Student: The target is a phosphatidylethanolamine-binding protein from Mycobacteriaceae: MIGKVLRRVRADPRRSPLAGSGFEAPATITVTSPAFADGGPIPRRHAGRGVGDDVSPEVQWQGVPPGTAALVLLMDDVDVPLRSPLIHSVAIMAPDAEGLGEGEFRTGAEGVRVVPTMLSKDGYSGPRPIPGHGPHCYRFHLLALKHPVPEAAASVKAVLSGASGHVLARGTLTGTYER

The starting design is a 72-residue minibinder: DEEEDYYKLFKEYRKKRIAEISKEHGVPEEELSEDVLNIVDIFALIKLESAKEAEATKEPVDKEIAELIKQQ

The two are predicted to dock like this:
Amino acid sequence: MIGKVLRRVRADPRRSPLAGSGFEAPATITVTSPAFADGGPIPRRHAGRGVGDDVSPEVQWQGVPPGTAALVLLMDDVDVPLRSPLIHSVAIMAPDAEGLGEGEFRTGAEGVRVVPTMLSKDGYSGPRPIPGHGPHCYRFHLLALKHPVPEAAASVKAVLSGASGHVLARGTLTGTYER
Amino acid sequence: DEEEDYYKLFKEYRKKRIAEISKEHGVPEEELSEDVLNIVDIFALIKLESAKEAEATKEPVDKEIAELIKQQ
Repeated sequence: MIGKVLRRVRADPRRSPLAGSGFEAPATITVTSPAFADGGPIPRRHAGRGVGDDVSPEVQWQGVPPGTAALVLLMDDVDVPLRSPLIHSVAIMAPDAEGLGEGEFRTGAEGVRVVPTMLSKDGYSGPRPIPGHGPHCYRFHLLALKHPVPEAAASVKAVLSGASGHVLARGTLTGTYER
Repeated sequence: DEEEDYYKLFKEYRKKRIAEISKEHGVPEEELSEDVLNIVDIFALIKLESAKEAEATKEPVDKEIAELIKQQ
């Protein structure tokens, strides 16, 4: 079972783009979900295609500072057997957004601009960890940006390059999933 | 553009591997389970990051794919 063979192989969180100095910011935003506790298991409903229903969880936040021009919600897996964390899903919202309802992390949801990733062009791609690899931590990062995200920024790299050095505050909700 | 080139290379590796599995096991590509496709995706990412790591994991990956197909 490949998961057991790779069990100790996990990404280095320091290789995340969000670990760079350009993303240092006060961790003053509280990110929560009614679907799971911080550090707790993500329900199967929110696990990815072929594992669960691939429905995004409801996510809520508080503490977005004055002067915020855009919000970025980024989900990653820090335990994938790669060198760097795997970015699952990225969305951009207006600064007055207070959360996303269940299933709203998708193209077509009001006020949600999806940024394509390797795993999904149109929204949420839920946990699909390799069986037997042990628990994976999935992090929902919220970034409050000083500047809007230009419409021309159509990739994760473009969005993060523009955000670097302009993060006013951030917060993280972590869930786990294991097969 | 660099992210898009990496994405294209990932898709090429994925497509090639799916075709190989289909031929080797006699299972049409559209009948491969999401569990098989998940393993293919992870291995494609490993291969893009390290040829050495990909070589080291090839045999366990092939065995896992065979086991998953047997369960289909």

Where do they meet?

Tutor: Mostly on target loops. The binder's first two helices cover a hydrophobic patch formed by the target's Leu82, Leu86, Met118 and Ile130, and its second helix also meets the target's Arg49, Arg128 and Arg179. The binder's N-terminal loop reaches the target's Lys157, and its third helix lies against the target's N-terminal helix. All structures and outcomes here are computed predictions, untested by experiment.

Student: Take that design as the baseline. True or false: Glu64Asp weakens predicted binding.

Tutor: True, it is predicted to be weaker. Glu64, in the binder's third helix, rests against the target's Ile2. Aspartate keeps the charge with a shorter reach, but this mutant has no reliable pose, so the cause is unclear.

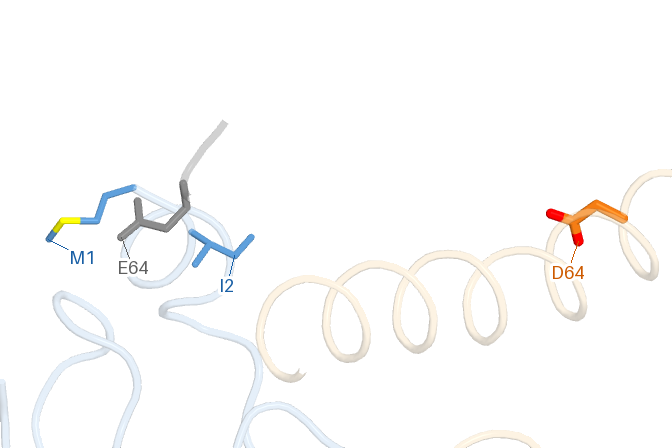
Glu64Asp overlaid on the baseline pose near the target's Met1 and Ile2, with the old side chain gray, the new one orange and target residues blue. Only one of the repeated predictions is pictured each time, with dashes for its possible hydrogen bonds; only those that persist from model to model count as bonds in the text.

Student: Would Ile42Leu hurt how this binder sticks?

Tutor: Yes, it's predicted to hurt. Ile42, in the second helix, presses against the target's Ile130, and with leucine the binder is no longer confidently placed. Leucine is the same size but branches farther out, so shape may matter here.

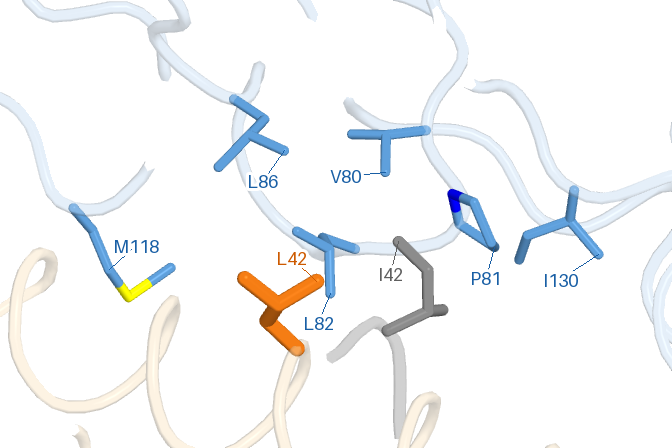
Ile42Leu with the target's Pro81, Leu82 and Ile130.

Student: Is the Glu34Asn mutant predicted to be the better binder?

Tutor: No, predicted worse. Glu34, also in the second helix, lies against the target's Arg49 and Gly50 and forms salt bridges with its Arg49 and Arg128. Asparagine is shorter and neutral, which probably suits those positive charges less well. No dependable pose emerges.

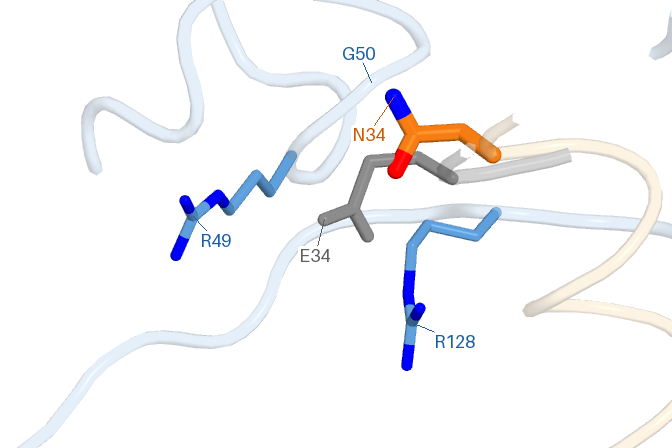
Glu34Asn with the target's Arg49, Gly50 and Arg128.

Student: True or false: Glu34Asn + Glu49Ala makes a weaker binder.

Tutor: True, as modelled, and again the pose is uncertain. The binder's Glu49 touches the target's Leu82 and hydrogen-bonds to the backbone of its Arg83, a bond alanine's side chain cannot make. Glu34Asn already hurts alone, though, so the alanine's share is unknown.

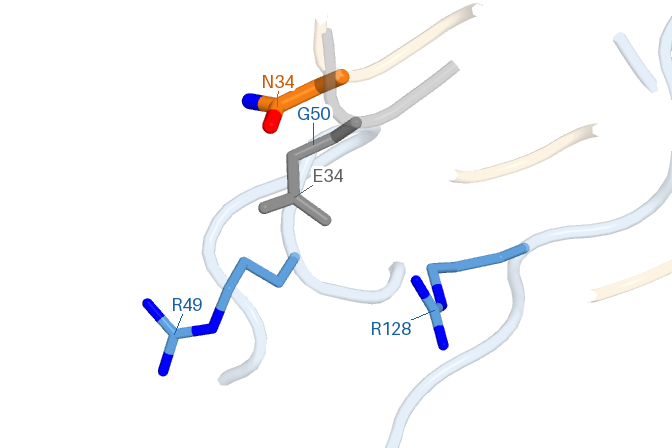
Glu34Asn in the double mutant, with the target's Arg49, Gly50 and Arg128.

Student: Would Asn38Phe hurt binding?

Tutor: Yes, it's expected to. Asn38, in the second helix, nestles against the target's Arg128 and hydrogen-bonds to its backbone. A bulky ring with no polar group cannot make that bond, which may be why the binder finds no settled position.

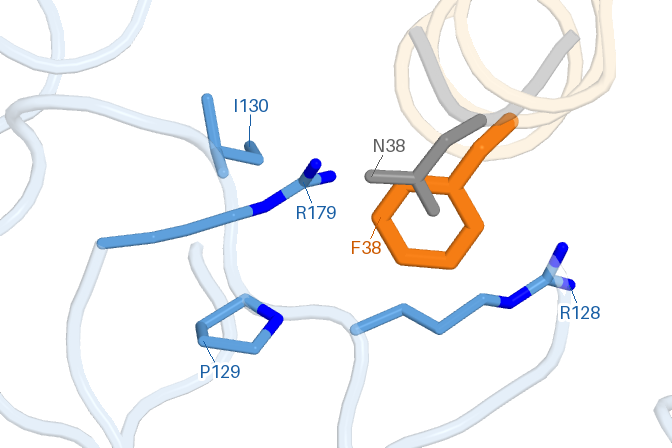
Asn38Phe with the target's Arg128, Pro129, Ile130 and Arg179.

Student: Is Asn38Glu + Glu53Tyr predicted to be better?

Tutor: No, predicted worse, without a trustworthy pose. Glutamate might seem suited to the target's arginines, but it lacks the amide that can donate a hydrogen bond to the target's backbone. Glu53, in the binder's third helix, only grazes the target's Val9. Either swap could be responsible.

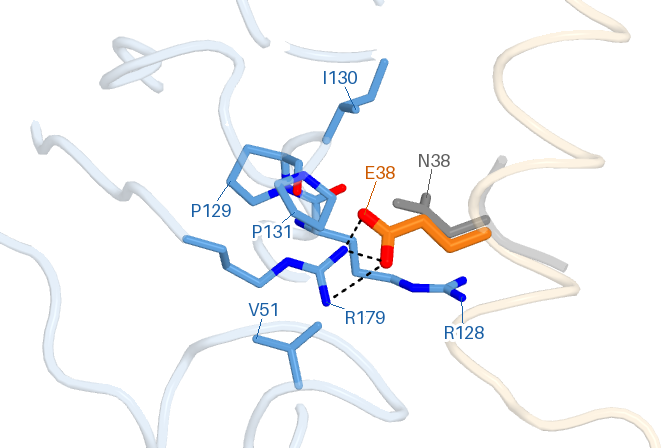
Asn38Glu with the target's Arg128, Ile130 and Arg179.

Student: True or false: Asp35Glu + Ile46Val weakens binding.

Tutor: True, the prediction is weaker. In the second helix, Asp35 forms a salt bridge with the target's Arg179, and Ile46 leans on the target's Leu82. One swap lengthens the acid and the other trims the hydrophobic side chain. The mutant's placement is uncertain, and the effects can't be separated.

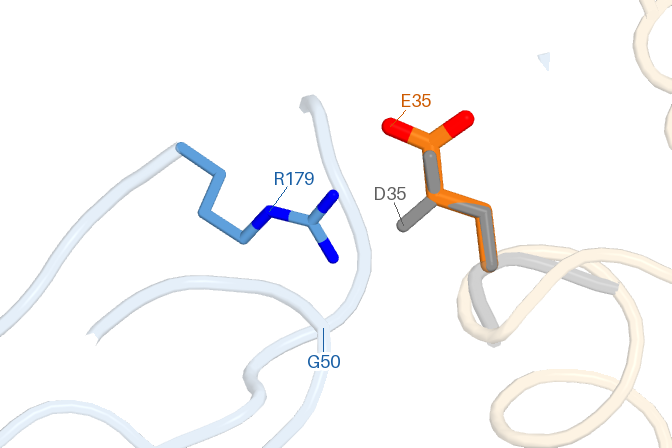
Asp35Glu overlaid on the baseline pose, with the target's Gly50 and Arg179.

Student: Would Glu49Met hurt?

Tutor: Yes, it's predicted to. Methionine could in principle still cover the target's Leu82, but it is a poor substitute for glutamate in hydrogen-bonding to the target's Arg83 backbone. No convincing pose results, which suggests the polar tip matters.

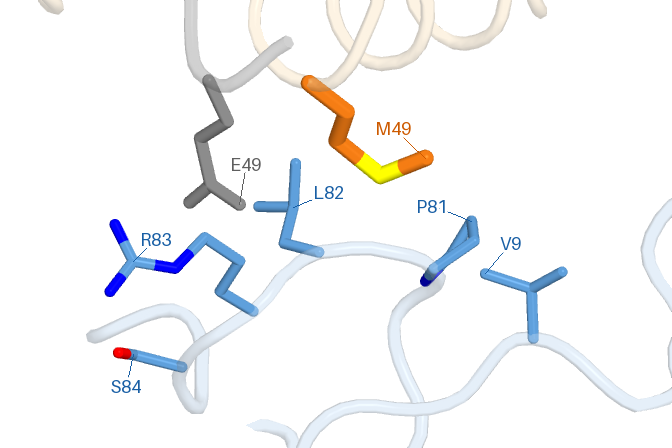
Glu49Met with the target's Leu82, Arg83 and Ser84.

Student: Is the Pro60Val mutant predicted to be the better binder?

Tutor: Yes, predicted far better, and it becomes the baseline. Pro60, in the third helix, touches the target's Ile2 and Val5, while valine keeps only Ile2. The gains lie elsewhere: the binder's Tyr7 reaches the target's Thr117, its Leu48 meets the target's Met118, and its Glu49 hydrogen-bonds to the target's Ser84 backbone. The binder's Tyr6 loses contact with that methionine.

Student: How could a swap that loses a contact do that?

Tutor: Proline has no backbone NH to donate and tends to disrupt a helix. Replacing it may let the third helix, and the binder as a whole, seat better.

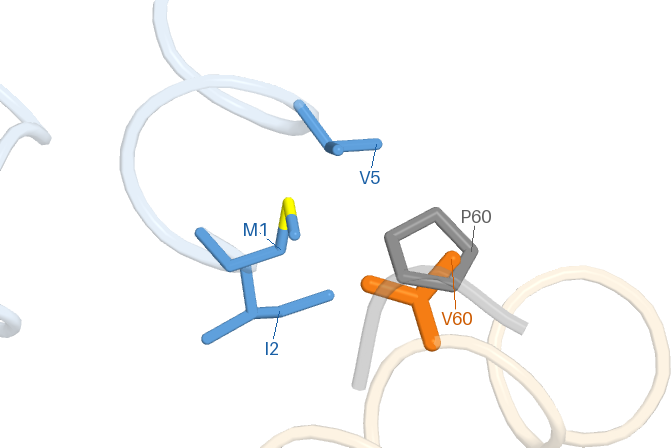
Pro60Val with the target's Met1, Ile2 and Val5.

Student: True or false: on this baseline, Glu34Asp makes a weaker binder.

Tutor: True, much weaker in the prediction. Aspartate still touches the target's Gly50 but loses the packing against its Arg49 and the salt bridges to its Arg49 and Arg128. The binder's Tyr6 returns to the target's Met118, without making up for it. Both shorter replacements do worse, so charge alone seems insufficient without glutamate's reach.

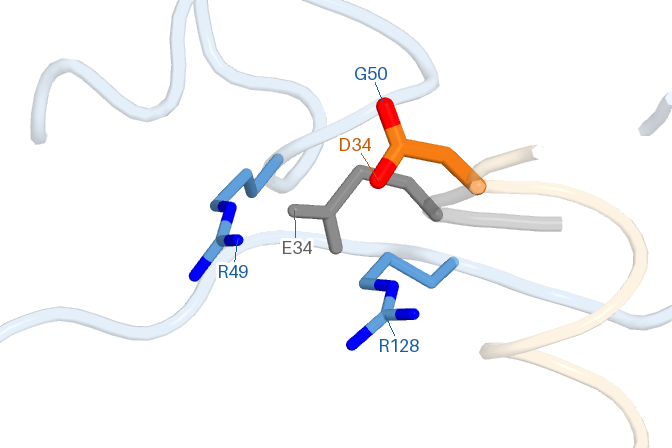
Glu34Asp with the target's Arg49, Gly50 and Arg128.

Student: Would Arg17Met + Glu64Asp hurt?

Tutor: No, it's predicted to help, and both swaps carry forward. Position 17, in the first helix, has no lasting contact with the target before or after. In the baseline, Glu64 touches the target's Met1 and Ile2 and hydrogen-bonds to the Ile2 backbone. Aspartate keeps all that and adds a bond to the Met1 backbone. The binder's Val60 now touches that methionine too, and its Asn38 trades packing against the target's Arg128 for a hydrogen bond to the target's Arg179.

Student: But Glu64Asp alone is worse in the starting design.

Tutor: Here it has Val60 and Met17 for company. Its effect may depend on that setting, or Met17 may supply the gain, so neither swap can take the credit alone.

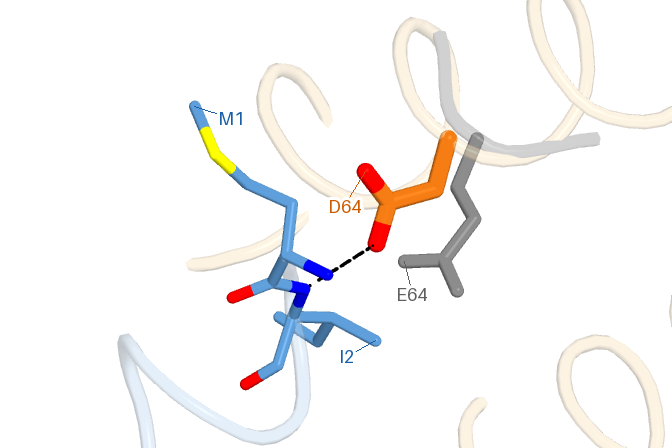
Glu64Asp in the double mutant, with the target's Met1 and Ile2.

Student: Is Leu45Ile predicted to be better than this baseline?

Tutor: No, predicted far worse. Leu45, in the second helix, fits among the target's Leu82, Leu86 and Met118. Isoleucine branches close to the backbone and may not fill that space the same way. The mutant has no clear docking position.

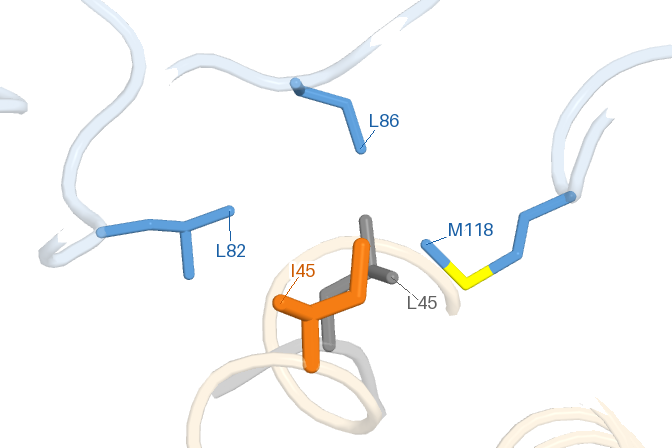
Leu45Ile with the target's Leu82, Leu86 and Met118.

Student: True or false: Phe10Ile weakens binding.

Tutor: True, the predicted drop is large. Both side chains touch the target's Met118 from the first helix. With isoleucine, however, the binder's Leu48 leaves that methionine, its Asn38 loses the bond to the target's Arg179, and its Glu49 loses the bond to the target's Ser84 backbone. The broad ring may help position the rest of the interface.

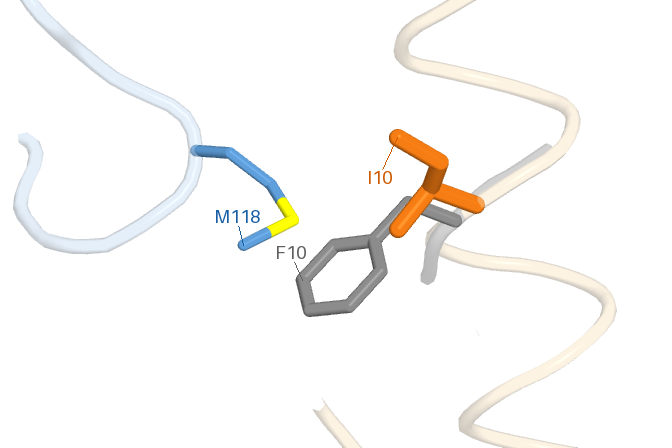
Phe10Ile with the target's Met118.

Student: Would Tyr6Trp + Ile39Gln hurt?

Tutor: Yes, it's expected to hurt badly. Tyr6, in the first helix, touches the target's Met118 in the baseline, while Ile39, in the second, only brushes the target's Ile2. A larger ring might crowd the site, or polar glutamine might disturb the binder's own packing. With paired swaps and no reliable pose, the cause stays open.

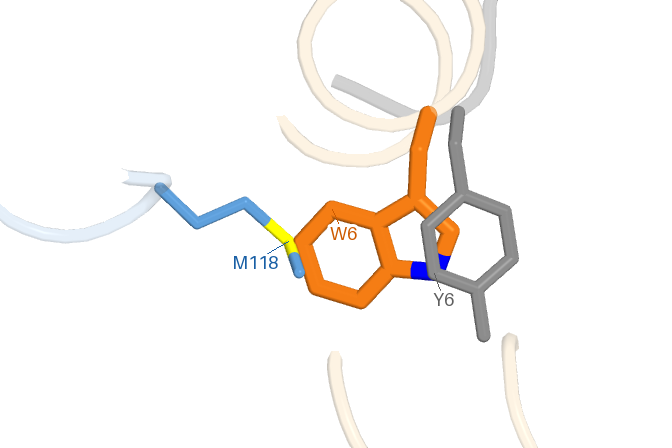
Tyr6Trp overlaid on the baseline pose, with the target's Met118.

Student: Is the Asp41Asn mutant predicted to be better?

Tutor: No, predicted much worse. Asp41, in the second helix, forms a salt bridge with the target's Arg128, which neutral asparagine hardly reaches. The binder's Asn38 settles against that arginine but loses its bond to the target's Arg179. The binder's Glu3 and Leu48 also lose contact with the target's Val156 and Met118, respectively. Since the side chain's size barely changes, the missing charge is the likely cause.

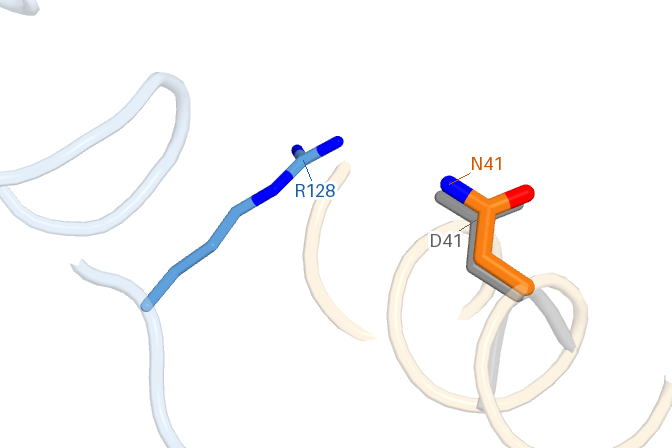
Asp41Asn with the target's Arg128.

Student: True or false: Glu3Ser makes a weaker binder.

Tutor: False, it is predicted to be stronger, and it joins the baseline. Glu3, in the N-terminal loop, touches the target's Val156 and Lys157 and hydrogen-bonds to its Ser155 and its Lys157 backbone. Serine only rests against that lysine. But the binder's Glu2 now packs against the target's Ile87 and Val156 and makes a backbone-to-backbone hydrogen bond with the target's Lys157. The smaller residue may give its neighbor room to settle in. Farther away, the binder's Asp64 loses its bond to the target's Met1 backbone.

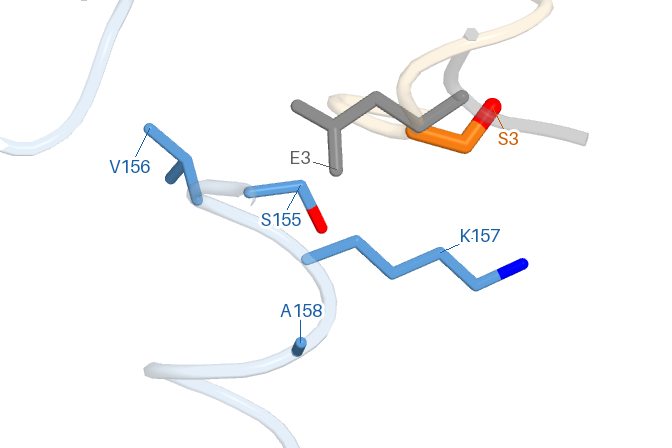
Glu3Ser with the target's Ser155, Val156 and Lys157.

Student: Would Glu2Thr hurt?

Tutor: Yes, a great deal, by prediction. Threonine makes a hydrogen bond to the target's Lys157 but gives up the backbone pairing and the packing against the target's Ile87, Val156 and Lys157. Glutamate's longer side chain probably anchors this loop better.

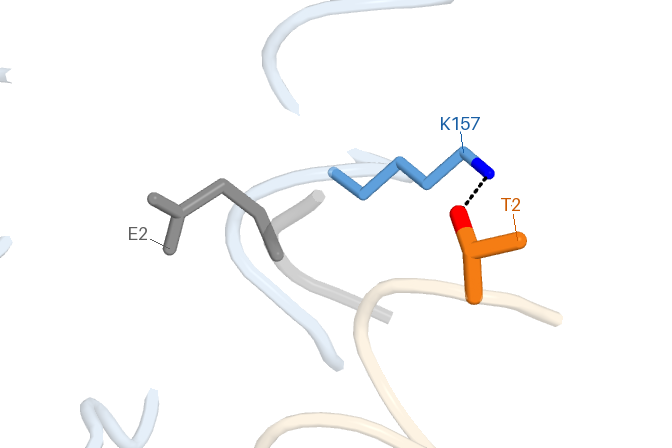
Glu2Thr near the target's Lys157, with the baseline binder overlaid on the mutant's pose.

Student: Is the Ser50Asp mutant predicted to be the better binder?

Tutor: No, predicted far worse. Ser50, in the loop after the second helix, only skims the target's Arg83. An acid near an arginine looks attractive, yet the mutant cannot be placed with confidence. The contacts don't explain so large a drop.

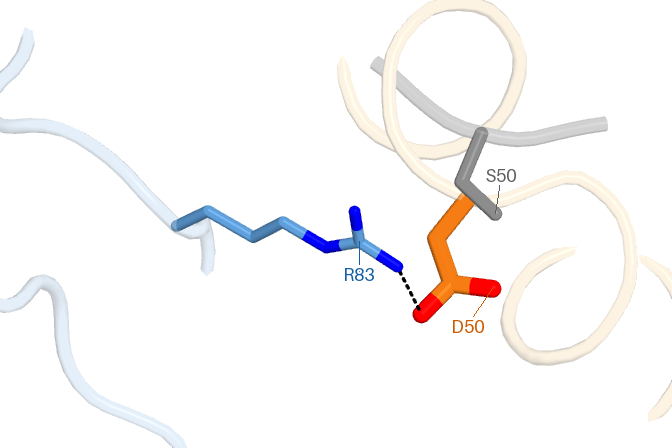
Ser50Asp with the target's Arg83.

Student: Which design comes out best?

Tutor: The one carrying Glu3Ser + Arg17Met + Pro60Val + Glu64Asp. It is predicted to bind far better than the starting design, with a confidently modelled interface.

Its sequence is: DESEDYYKLFKEYRKKMIAEISKEHGVPEEELSEDVLNIVDIFALIKLESAKEAEATKEVVDKDIAELIKQQ

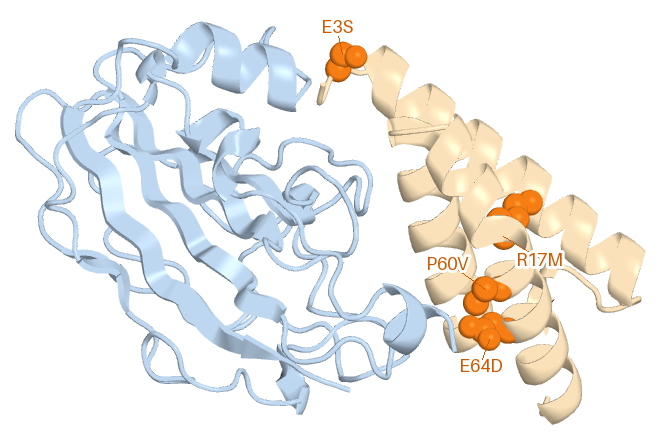
The final complex, with the target pale blue, the binder pale orange and the side chains that differ from the start as orange spheres.

Student: So what does this target want from a binder?

Tutor: The predictions favor closely fitted hydrophobic side chains over the target's Leu82, Leu86, Met118 and Ile130: the binder's Phe10, Ile42 and Leu45, supported by Tyr6, Tyr7 and Ile46. For the target's arginines, they favor the binder's long, acidic Glu34 and charged Asp41, with Asp35 pairing nearby. The binder's Asn38 and Glu49 supply polar groups for the target's exposed backbone.

At the edges, they favor a small serine at binder position 3 beside a long glutamate at 2, and valine over proline at 60, against the target's Ile2. Asp64 is favored only in company with Val60 and Met17.

They argue against shortening Glu34, neutralizing Asp41, putting the hydrophobic replacements tried at 38 or 49, or placing aspartate at 50. Even exchanging leucine and isoleucine at 42 or 45 is predicted to weaken binding.